# Mutating a nanobody against a thioredoxin-like fold protein

The target is a thioredoxin-like fold domain-containing protein from Thermoproteaceae.

Target sequence: MDIEVFVHPTCSTCHALLQRLHRWGLMDKVRIIDTSRDPYMAIERGVRSVPSIFINGELMFAGIIDFNELHAILTGSNKPSQSVEEDELIQAFLRGVLDSVATALWLYVNEDCSALLRDEKTLKAMMGIGDEELRRFIKSAAKMDCSALVSRNEESFLRVIATNFTREVYWVLGAMKWENVGRLYTRESLAHWMIVRSALGRVGLRPHRLSEPVFSSKVAKVQDYLGRNFDELMSKVIKEQEEIAKDWPKLV

Starting nanobody, numbered sequentially along the chain: QVQLVESGGGSVQPGESLRLSCQASGRTFLIIAIAWYRQAPGKQRELVARIDTRRYIYYGDSAWGRFTISRDNTRNTVYLQMTSLNVEDTAVYYCNGEPSYNSAYLDPDDYWGRGTQVTVSS

Modelled complex:
Amino acid sequence: MDIEVFVHPTCSTCHALLQRLHRWGLMDKVRIIDTSRDPYMAIERGVRSVPSIFINGELMFAGIIDFNELHAILTGSNKPSQSVEEDELIQAFLRGVLDSVATALWLYVNEDCSALLRDEKTLKAMMGIGDEELRRFIKSAAKMDCSALVSRNEESFLRVIATNFTREVYWVLGAMKWENVGRLYTRESLAHWMIVRSALGRVGLRPHRLSEPVFSSKVAKVQDYLGRNFDELMSKVIKEQEEIAKDWPKLV
Amino acid sequence: QVQLVESGGGSVQPGESLRLSCQASGRTFLIIAIAWYRQAPGKQRELVARIDTRRYIYYGDSAWGRFTISRDNTRNTVYLQMTSLNVEDTAVYYCNGEPSYNSAYLDPDDYWGRGTQVTVSS
């Protein structure tokens, strides 16, 4: 079985993937391609995001990694005979939404699951489920109160959003304090960032205006969360990026 | 976040059995798999058994046929039943929780318990 893993040294998901492969004792089962050193191989293979995993020449995972399916593939583990319970499906959905800043932002702003529920291929990948489990989930999710799901998990959504905003600030400007970020990233800039990151191509982008009370309220909550947490998040982002740089030569 | 607490370690004689428990608390919905690892003196930490949220079960070579991993969802507890223990099973056993995450979380590392000592000697 030929398994190729495309990675980049700034990508924290790539780092987590490599650490997990190492802890599993499965690093010898894969070939790692560092796109910062071999960008032409990534271009030739049509790699548009990292991490990307090819199995026998076919793209199996791109950006969103189903770690349980990956482990099962690498170890030859048999599929279970037991079906996944409904509560586990809802938790898999929430987990999958929070694993991507794009889907997290989309759901947080819109509080409407319908666009996600119509993208069956994305749901299967992000939830790590098969066709029968997906059909059961879509049927039960028609009755799901999406606004309640968002409000009950608001802290998790805000943390995902704020963490990724902080990483982007770090990548562009380096270490910053919140008092200085406010002069560079106005409320309007934050709103624009949120629209752009809620992502084209996976979940339909619906433009929002700051004059809309619901969107304005969501922007204000993100801004307030950043005001309370940005400096702590930045410290953790700096540590994260330093650990990646330290570990990278050992893992790649 | 998530906390993992192991219990059930101790000293036993060869051929005896021991049951390890790992209880998870906190934001446990973030965990997609729980595993047992062990580290014997002078050796690297190795995966012993893994159970995931889809109920796939994996056993490492050292555990195959002798150990059983199971989960009690009502108690948020994962067990490792070890039978036919021998001296080579002497190690610190660690509970490991694999989070569901991507670059969206700053706590990208797996969760680890403190470990529990298992000693097999006559």

All structures and binding effects described here are computed, not measured.

## Step 1: F29L, Y56R, Y101G and S103A

In the binder, Phe29 (CDR1) has no steady contact, and Tyr56 (CDR2) rests against target Ala72, Asn78, Lys79 and Pro80. In CDR3, Tyr101 meets target Ala16, and the Ser103 backbone hydrogen-bonds to target Thr13 and Arg167. Are these mutations predicted to be favourable or unfavourable for binding?

Unfavourable. The binder shifts: Arg56 pairs with target Asp66 and Glu69, Leu29 settles around target Arg95, Ala103 meets target Val160, and Gly101 makes little contact. Binder Ile32 and Tyr37 lose contacts, which the new salt bridges apparently cannot repay.

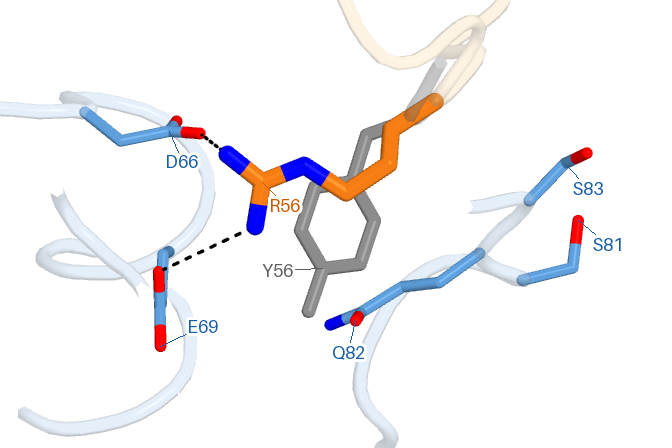
Y56R near target Asp66 and Glu69, with the old binder overlaid on the new pose (old side chain gray, new orange, target residues blue). Dashes in these pictures mark polar contacts in a single prediction; the discussion ignores those that don't recur across predictions.

## Step 2: R50H

Binder Arg50, in CDR2, hydrogen-bonds to target Asn68 and lies against target His71. Would histidine leave the modelled binding any different from the current lead's?

Yes, much weaker, with no reliable placement on the target. Histidine is shorter and mostly uncharged, so it probably cannot serve both partners as arginine does.

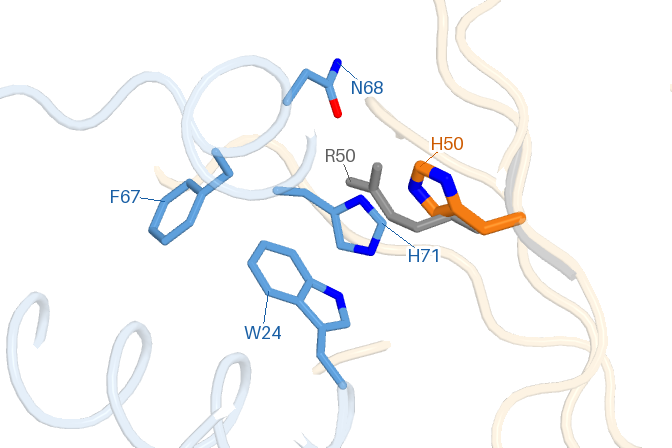
R50H overlaid on the earlier pose, near target Asn68 and His71.

## Step 3: Y56Q, P99D, S103D and D109H

Binder Tyr56 lies along target Asn78 to Pro80. In CDR3, Pro99 bonds through its backbone to target Arg20, Ser103 does likewise to target Thr13 and Arg167, and Asp109 grazes target Gln19. What is the expected affinity change?

A large decrease. No dependable complex emerges. Losing the ring at position 56 may contribute, but the four effects cannot be separated.

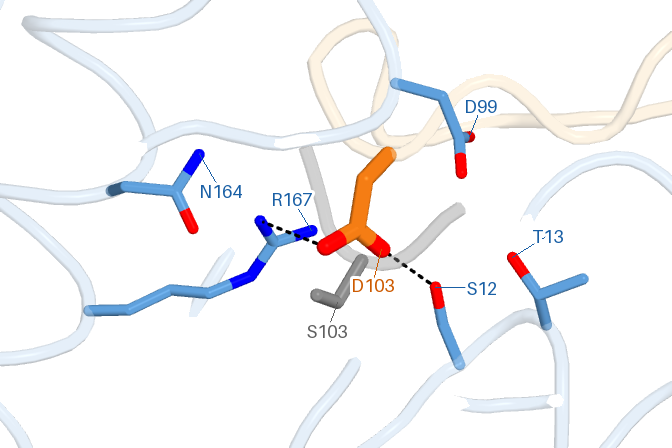
S103D near target Thr13, Asp99 and Arg167.

## Step 4: Y56G, N102A, A104V and Y105F

Binder Tyr56 covers target Ala72 and the following loop. In CDR3, Asn102 touches target Asp99, Ala104 touches target Val160, and Tyr105 brushes target Leu98 and Arg167. In which direction does predicted binding move?

Sharply downward, and the binder's position becomes uncertain. Glycine removes the whole side chain at position 56, a plausible cause, though the CDR3 mutations may also matter.

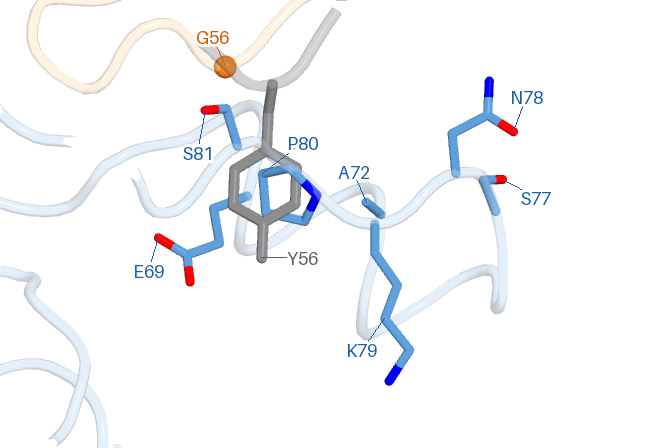
Y56G near target Ala72, Asn78, Lys79 and Pro80.

## Step 5: Y56I

Here only binder Tyr56 changes, where it meets target Ala72, Asn78, Lys79 and Pro80. Is isoleucine predicted to be favourable or unfavourable?

Strongly unfavourable, with no trustworthy binding arrangement. Hydrophobicity alone seems insufficient: a short, branched side chain offers neither tyrosine's flat face nor its hydroxyl.

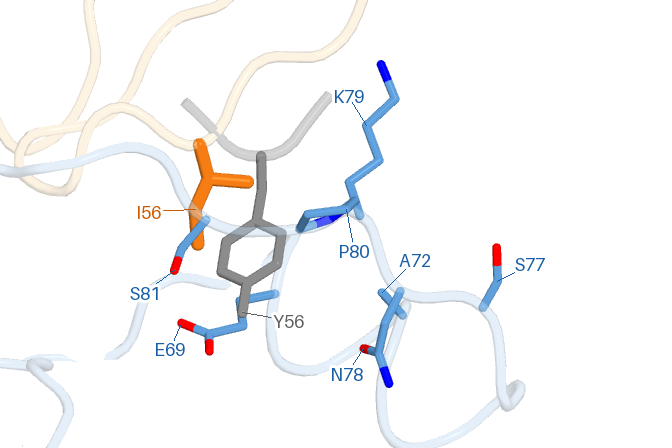
Y56I near target Ala72, Asn78, Lys79 and Pro80.

## Step 6: P99T

Binder Pro99, early in CDR3, makes a backbone hydrogen bond to target Arg20. Would threonine make the computed binding any different from the current lead's?

Yes, much stronger, and this variant becomes the current lead. Thr99 keeps the same bond, so the gain seems to arise elsewhere. The binder's Ala104 backbone now bonds to target Thr163, Tyr105 meets target Arg159, and Asp109 meets target Ala16, although binder Glu98 and Asp110 lose contacts with target Arg20. Removing proline's rigid ring may let CDR3 settle against the target's helices.

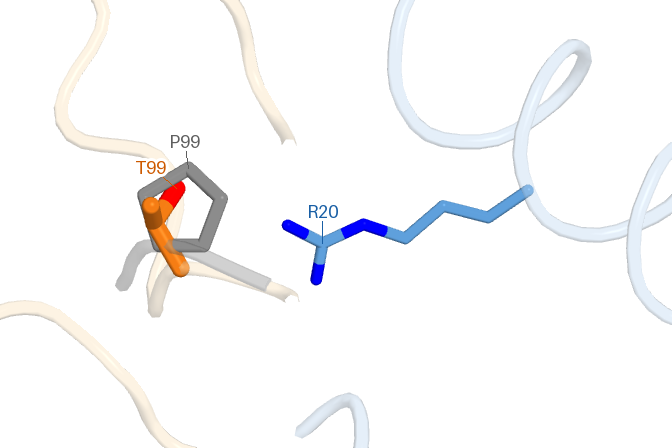
P99T beside target Arg20.

## Step 7: Y56W

In the current lead, binder Tyr56 touches target Ala72 and Ser77 to Pro80, and hydrogen-bonds to the backbone of target Asn78 and Lys79. What affinity change is expected with tryptophan?

A large decrease, leaving no convincing bound structure. Tryptophan is aromatic but bulkier and lacks the hydroxyl, suggesting that this site needs tyrosine's particular shape and bonding.

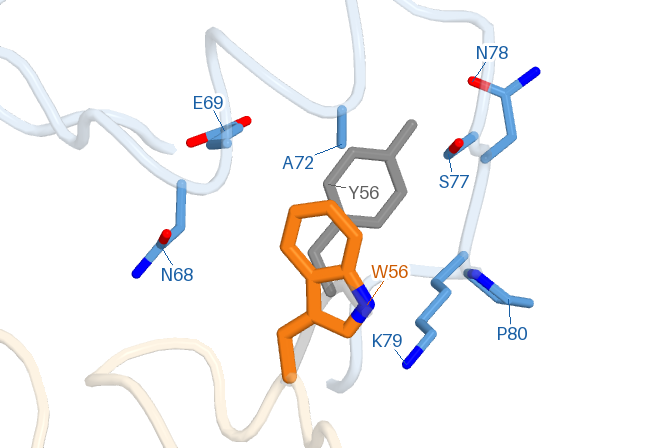
Y56W near target Ala72 and Ser77 to Pro80.

## Step 8: I57T, T99I, N102A and S103G

Binder Ile57 (CDR2) and Asn102 have no steady contacts, while the backbones of Thr99 and Ser103 bond to target Arg20 and Arg167, respectively. Which way does modelled binding go?

Far downward, with no reliable fit. None of these side chains has a steady partner, so the contacts do not explain the loss. An altered CDR3 shape is one possibility.

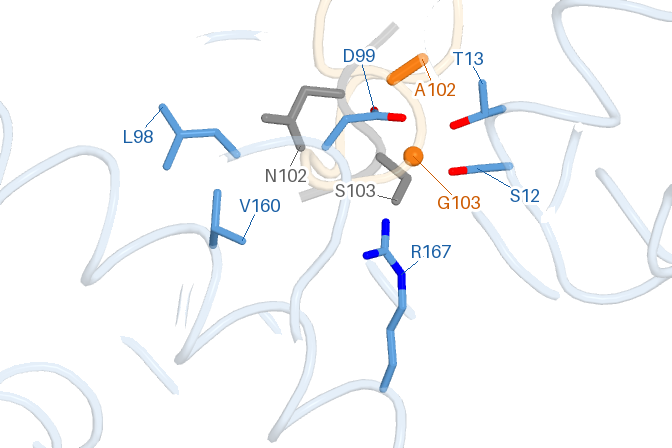
S103G and N102A near target Thr13, Val160 and Arg167.

## Step 9: I57Y and S100E

Binder Ile57 lacks a steady partner, and Ser100, in CDR3, only skims target Phe67. Is this pair predicted to be favourable or unfavourable?

Neither; it looks neutral, and the current lead stays. Tyr57 just reaches target Ser77, and Glu100 forms a salt bridge with target Arg95. Such a bridge may earn little, because both charges must give up contact with water.

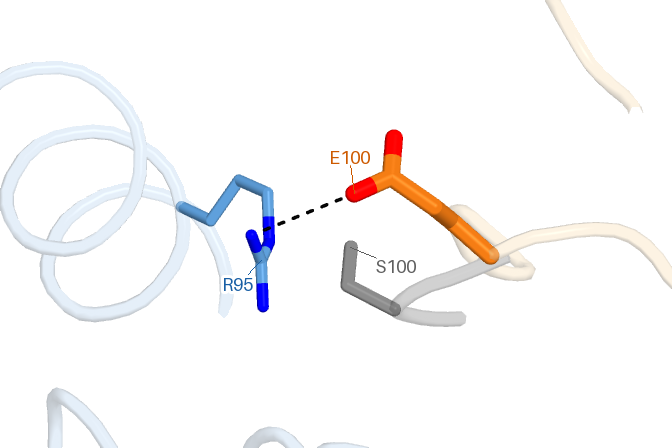
S100E beside target Arg95.

## Step 10: Y105F

Binder Tyr105, in CDR3, rests on target Arg159. Would phenylalanine leave predicted binding any different from the current lead's?

Yes, far weaker, and the complex can no longer be modelled with confidence. Only the hydroxyl is removed, and it has no identified hydrogen bond to the target, so the contacts leave this result unexplained.

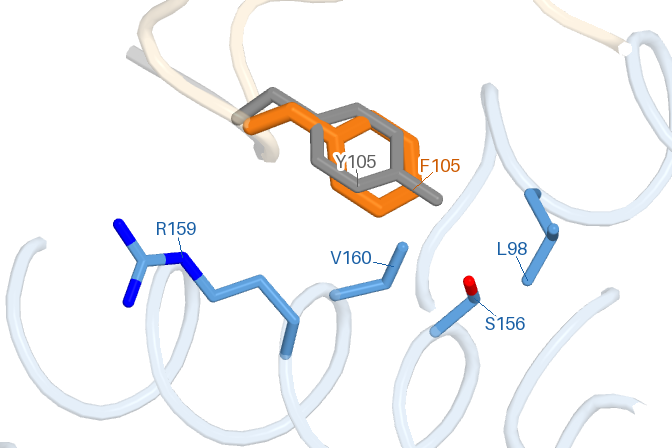
Y105F near target Ser156, Arg159 and Val160.

## Step 11: I32D, T53S, Y101Q and N102Y

Binder Ile32 (CDR1) touches target Asn68 and bonds to it through the backbone, while Thr53 (CDR2) grazes it. Binder Tyr101 hydrogen-bonds to target Ser12 and lies against Ser12, Thr13 and Ala16; binder Asn102 has no steady contact. What is the expected affinity change?

A decrease. Asp32 hydrogen-bonds to target Asn68, and Ser53 stays marginal. Gln101 turns to target Arg95, while Tyr102 meets target Ala16 and Phe67. The relocated ring may be a poor substitute for Tyr101, though no mutation is tested separately.

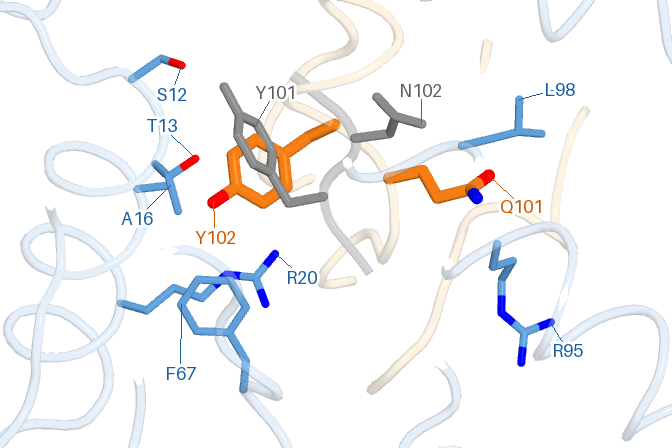
Y101Q and N102Y near target Ser12, Ala16, Phe67 and Arg95.

## Step 12: Y56G

Binder Tyr56 lies along target Ser77 to Pro80 and bonds to that loop's backbone. With glycine as the only mutation, in which direction does computed binding move?

Steeply downward, with no credible placement. Since isoleucine and tryptophan also fare badly alone, tyrosine's combination of ring and hydroxyl probably holds this arrangement together.

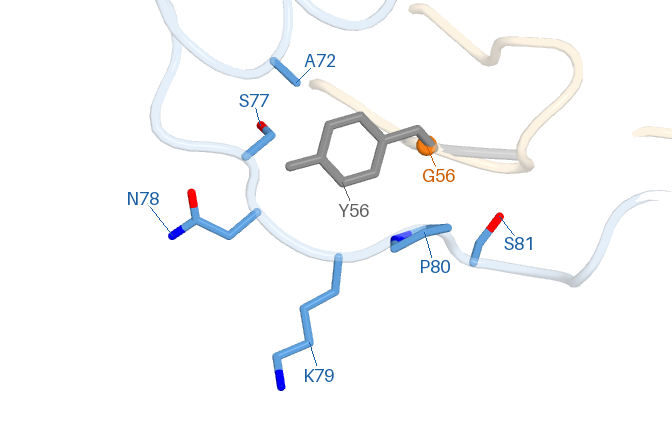
Y56G overlaid on the earlier pose, near target Ala72 and Ser77 to Pro80.

## Step 13: I32D, T53S, S103A and D109Y

Binder Ile32 contacts target Asn68, Thr53 brushes it, and the Ser103 backbone bonds to target Arg167. Binder Asp109 touches target Ala16, bonds through its backbone to target Arg20 and forms a salt bridge with target Arg23. Is this set predicted to be favourable or unfavourable?

Favourable, and all four mutations enter the current lead. Asp32 adds a hydrogen bond to target Asn68, Ser53 remains marginal, and Ala103 preserves the backbone bond. Tyr109 gives up the salt bridge but keeps the bond to target Arg20, lies across target His15, Ala16 and Gln19, and hydrogen-bonds to His15 and the Ser12 backbone. A ring with a polar tip plausibly suits this helix surface, although its contribution is not isolated.

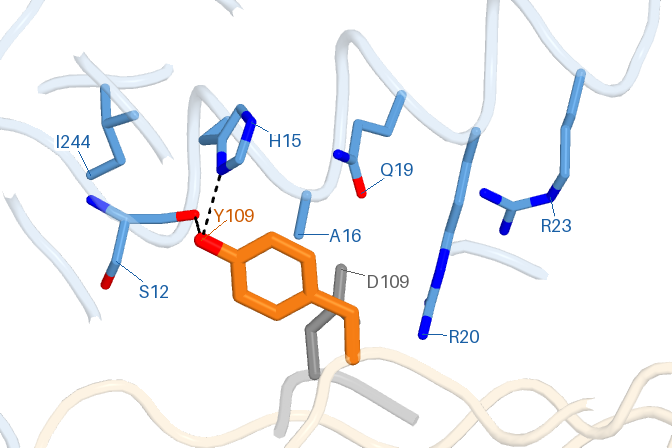
D109Y near target Ser12, His15, Ala16, Gln19 and Arg20.

## Step 14: R54K and Y58P

In the binder's CDR2, Arg54 forms salt bridges with target Asp66 and Glu69, and Tyr58 rests on target His71 and Thr75. Would these mutations leave modelled binding any different from the current lead's?

Yes, stronger, and the pair is carried forward. Neither new residue has a steady contact. Instead, binder Asp52 bonds to target Asn68, Arg55 pairs with target Asp66, and Asp61 bonds to target Ser77. Binder Asp32 loses a bond to target Asn68, and Tyr56 leaves target Ser77 and Lys79. The benefit probably comes from CDR2 rearranging, and cannot be assigned to either mutation.

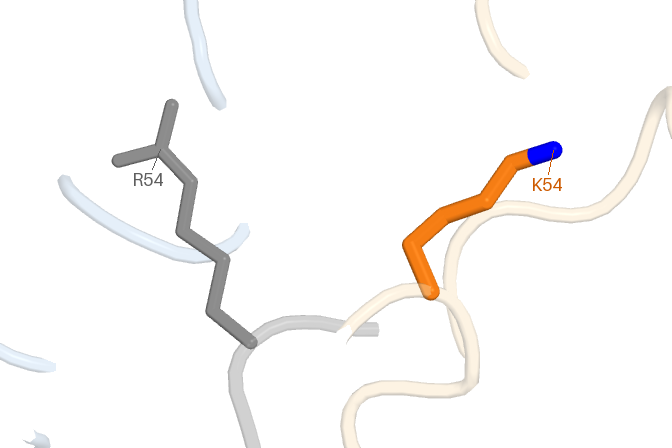
R54K with the old binder overlaid on the new pose, and no target residue close enough to draw.

## Step 15: R50Q, N102Y, Y105Q and D110T

Binder Arg50 lies against target Trp24, Asn68 and His71 and hydrogen-bonds to Asn68. In CDR3, Asn102 has no steady partner, Tyr105 meets target Arg159, and Asp110 pairs with target Arg23. What affinity change is expected?

A large decrease, with no dependable bound model. Positions 50 and 105 have each proved sensitive alone, and threonine cannot keep the salt bridge at 110, so several losses may combine.

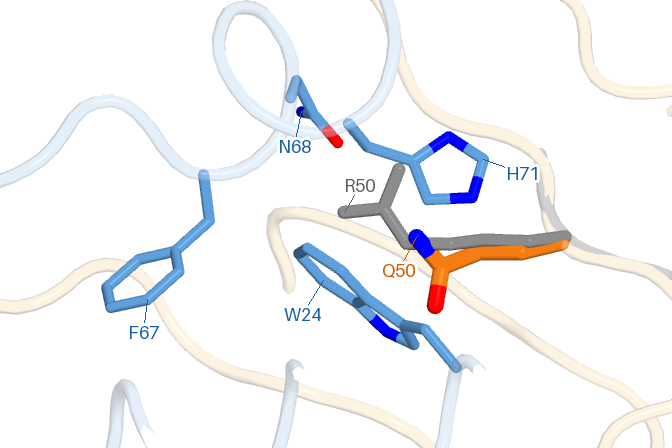
R50Q overlaid on the earlier pose, near target Trp24, Asn68 and His71.

## Step 16: R50T and Y101N

Binder Arg50 spans target Trp24, Asn68 and His71, while Tyr101 touches target Ser12 and Thr13 and hydrogen-bonds to Ser12. Which way does predicted binding move?

Strongly downward, with no well-defined complex. Both replacements remain polar but are much shorter, and probably fail to reach the old partners. Either or both could be responsible.

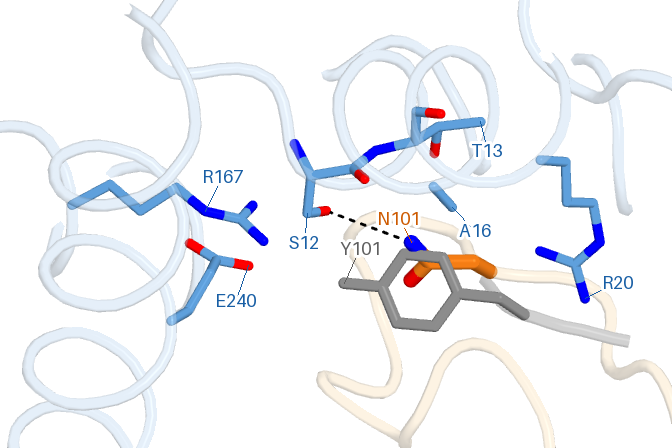
Y101N near target Ser12, Thr13 and Ala16.

## What this target wants from a binder

The best design comes from step 14 and carries I32D, T53S, R54K, Y58P, P99T, S103A and D109Y. It is predicted to bind far better than the start, with a confidently modelled interface.

Final sequence: QVQLVESGGGSVQPGESLRLSCQASGRTFLIDAIAWYRQAPGKQRELVARIDSKRYIPYGDSAWGRFTISRDNTRNTVYLQMTSLNVEDTAVYYCNGETSYNAAYLDPYDYWGRGTQVTVSS

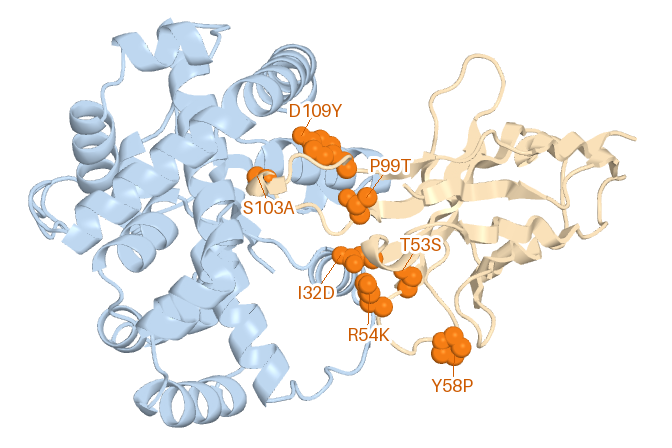
The final complex, with the target pale blue, the binder pale orange and side chains that differ from the start as orange spheres.

The predictions favour a CDR3 fitted closely to the target's helices. Threonine is preferred to proline at binder position 99, the only gain traced to a single mutation. Tyrosines at 101 and 109 supply rings and hydrogen bonds along target Ser12 to Gln19, and Tyr105 rests on target Arg159. Small Ala103 and Ala104 bond through their backbones to target Arg159, Thr163 and Arg167, while hydrophobic Leu106 meets target Thr163, Lys236 and Glu240.

Acidic binder residues suit the patch at target Arg20, Arg23 and Trp24: Glu98 meets Arg20 and Trp24, and Asp110 pairs with Arg23, which framework Tyr37 and Trp112 also touch. Around target Asn68, the models favour the long binder Arg50, supported by hydrogen bonds from Asp52 and the Asp32 backbone. Binder Arg55 and Asp61 complement target Asp66 and Lys79, respectively.

The predictions argue against shortening binder Arg50, removing the Tyr105 hydroxyl or counting on an extra salt bridge to help. They also favour keeping Tyr56: every variant replacing it fares worse, although all precede the CDR2 rearrangement, after which it has no steady target contact.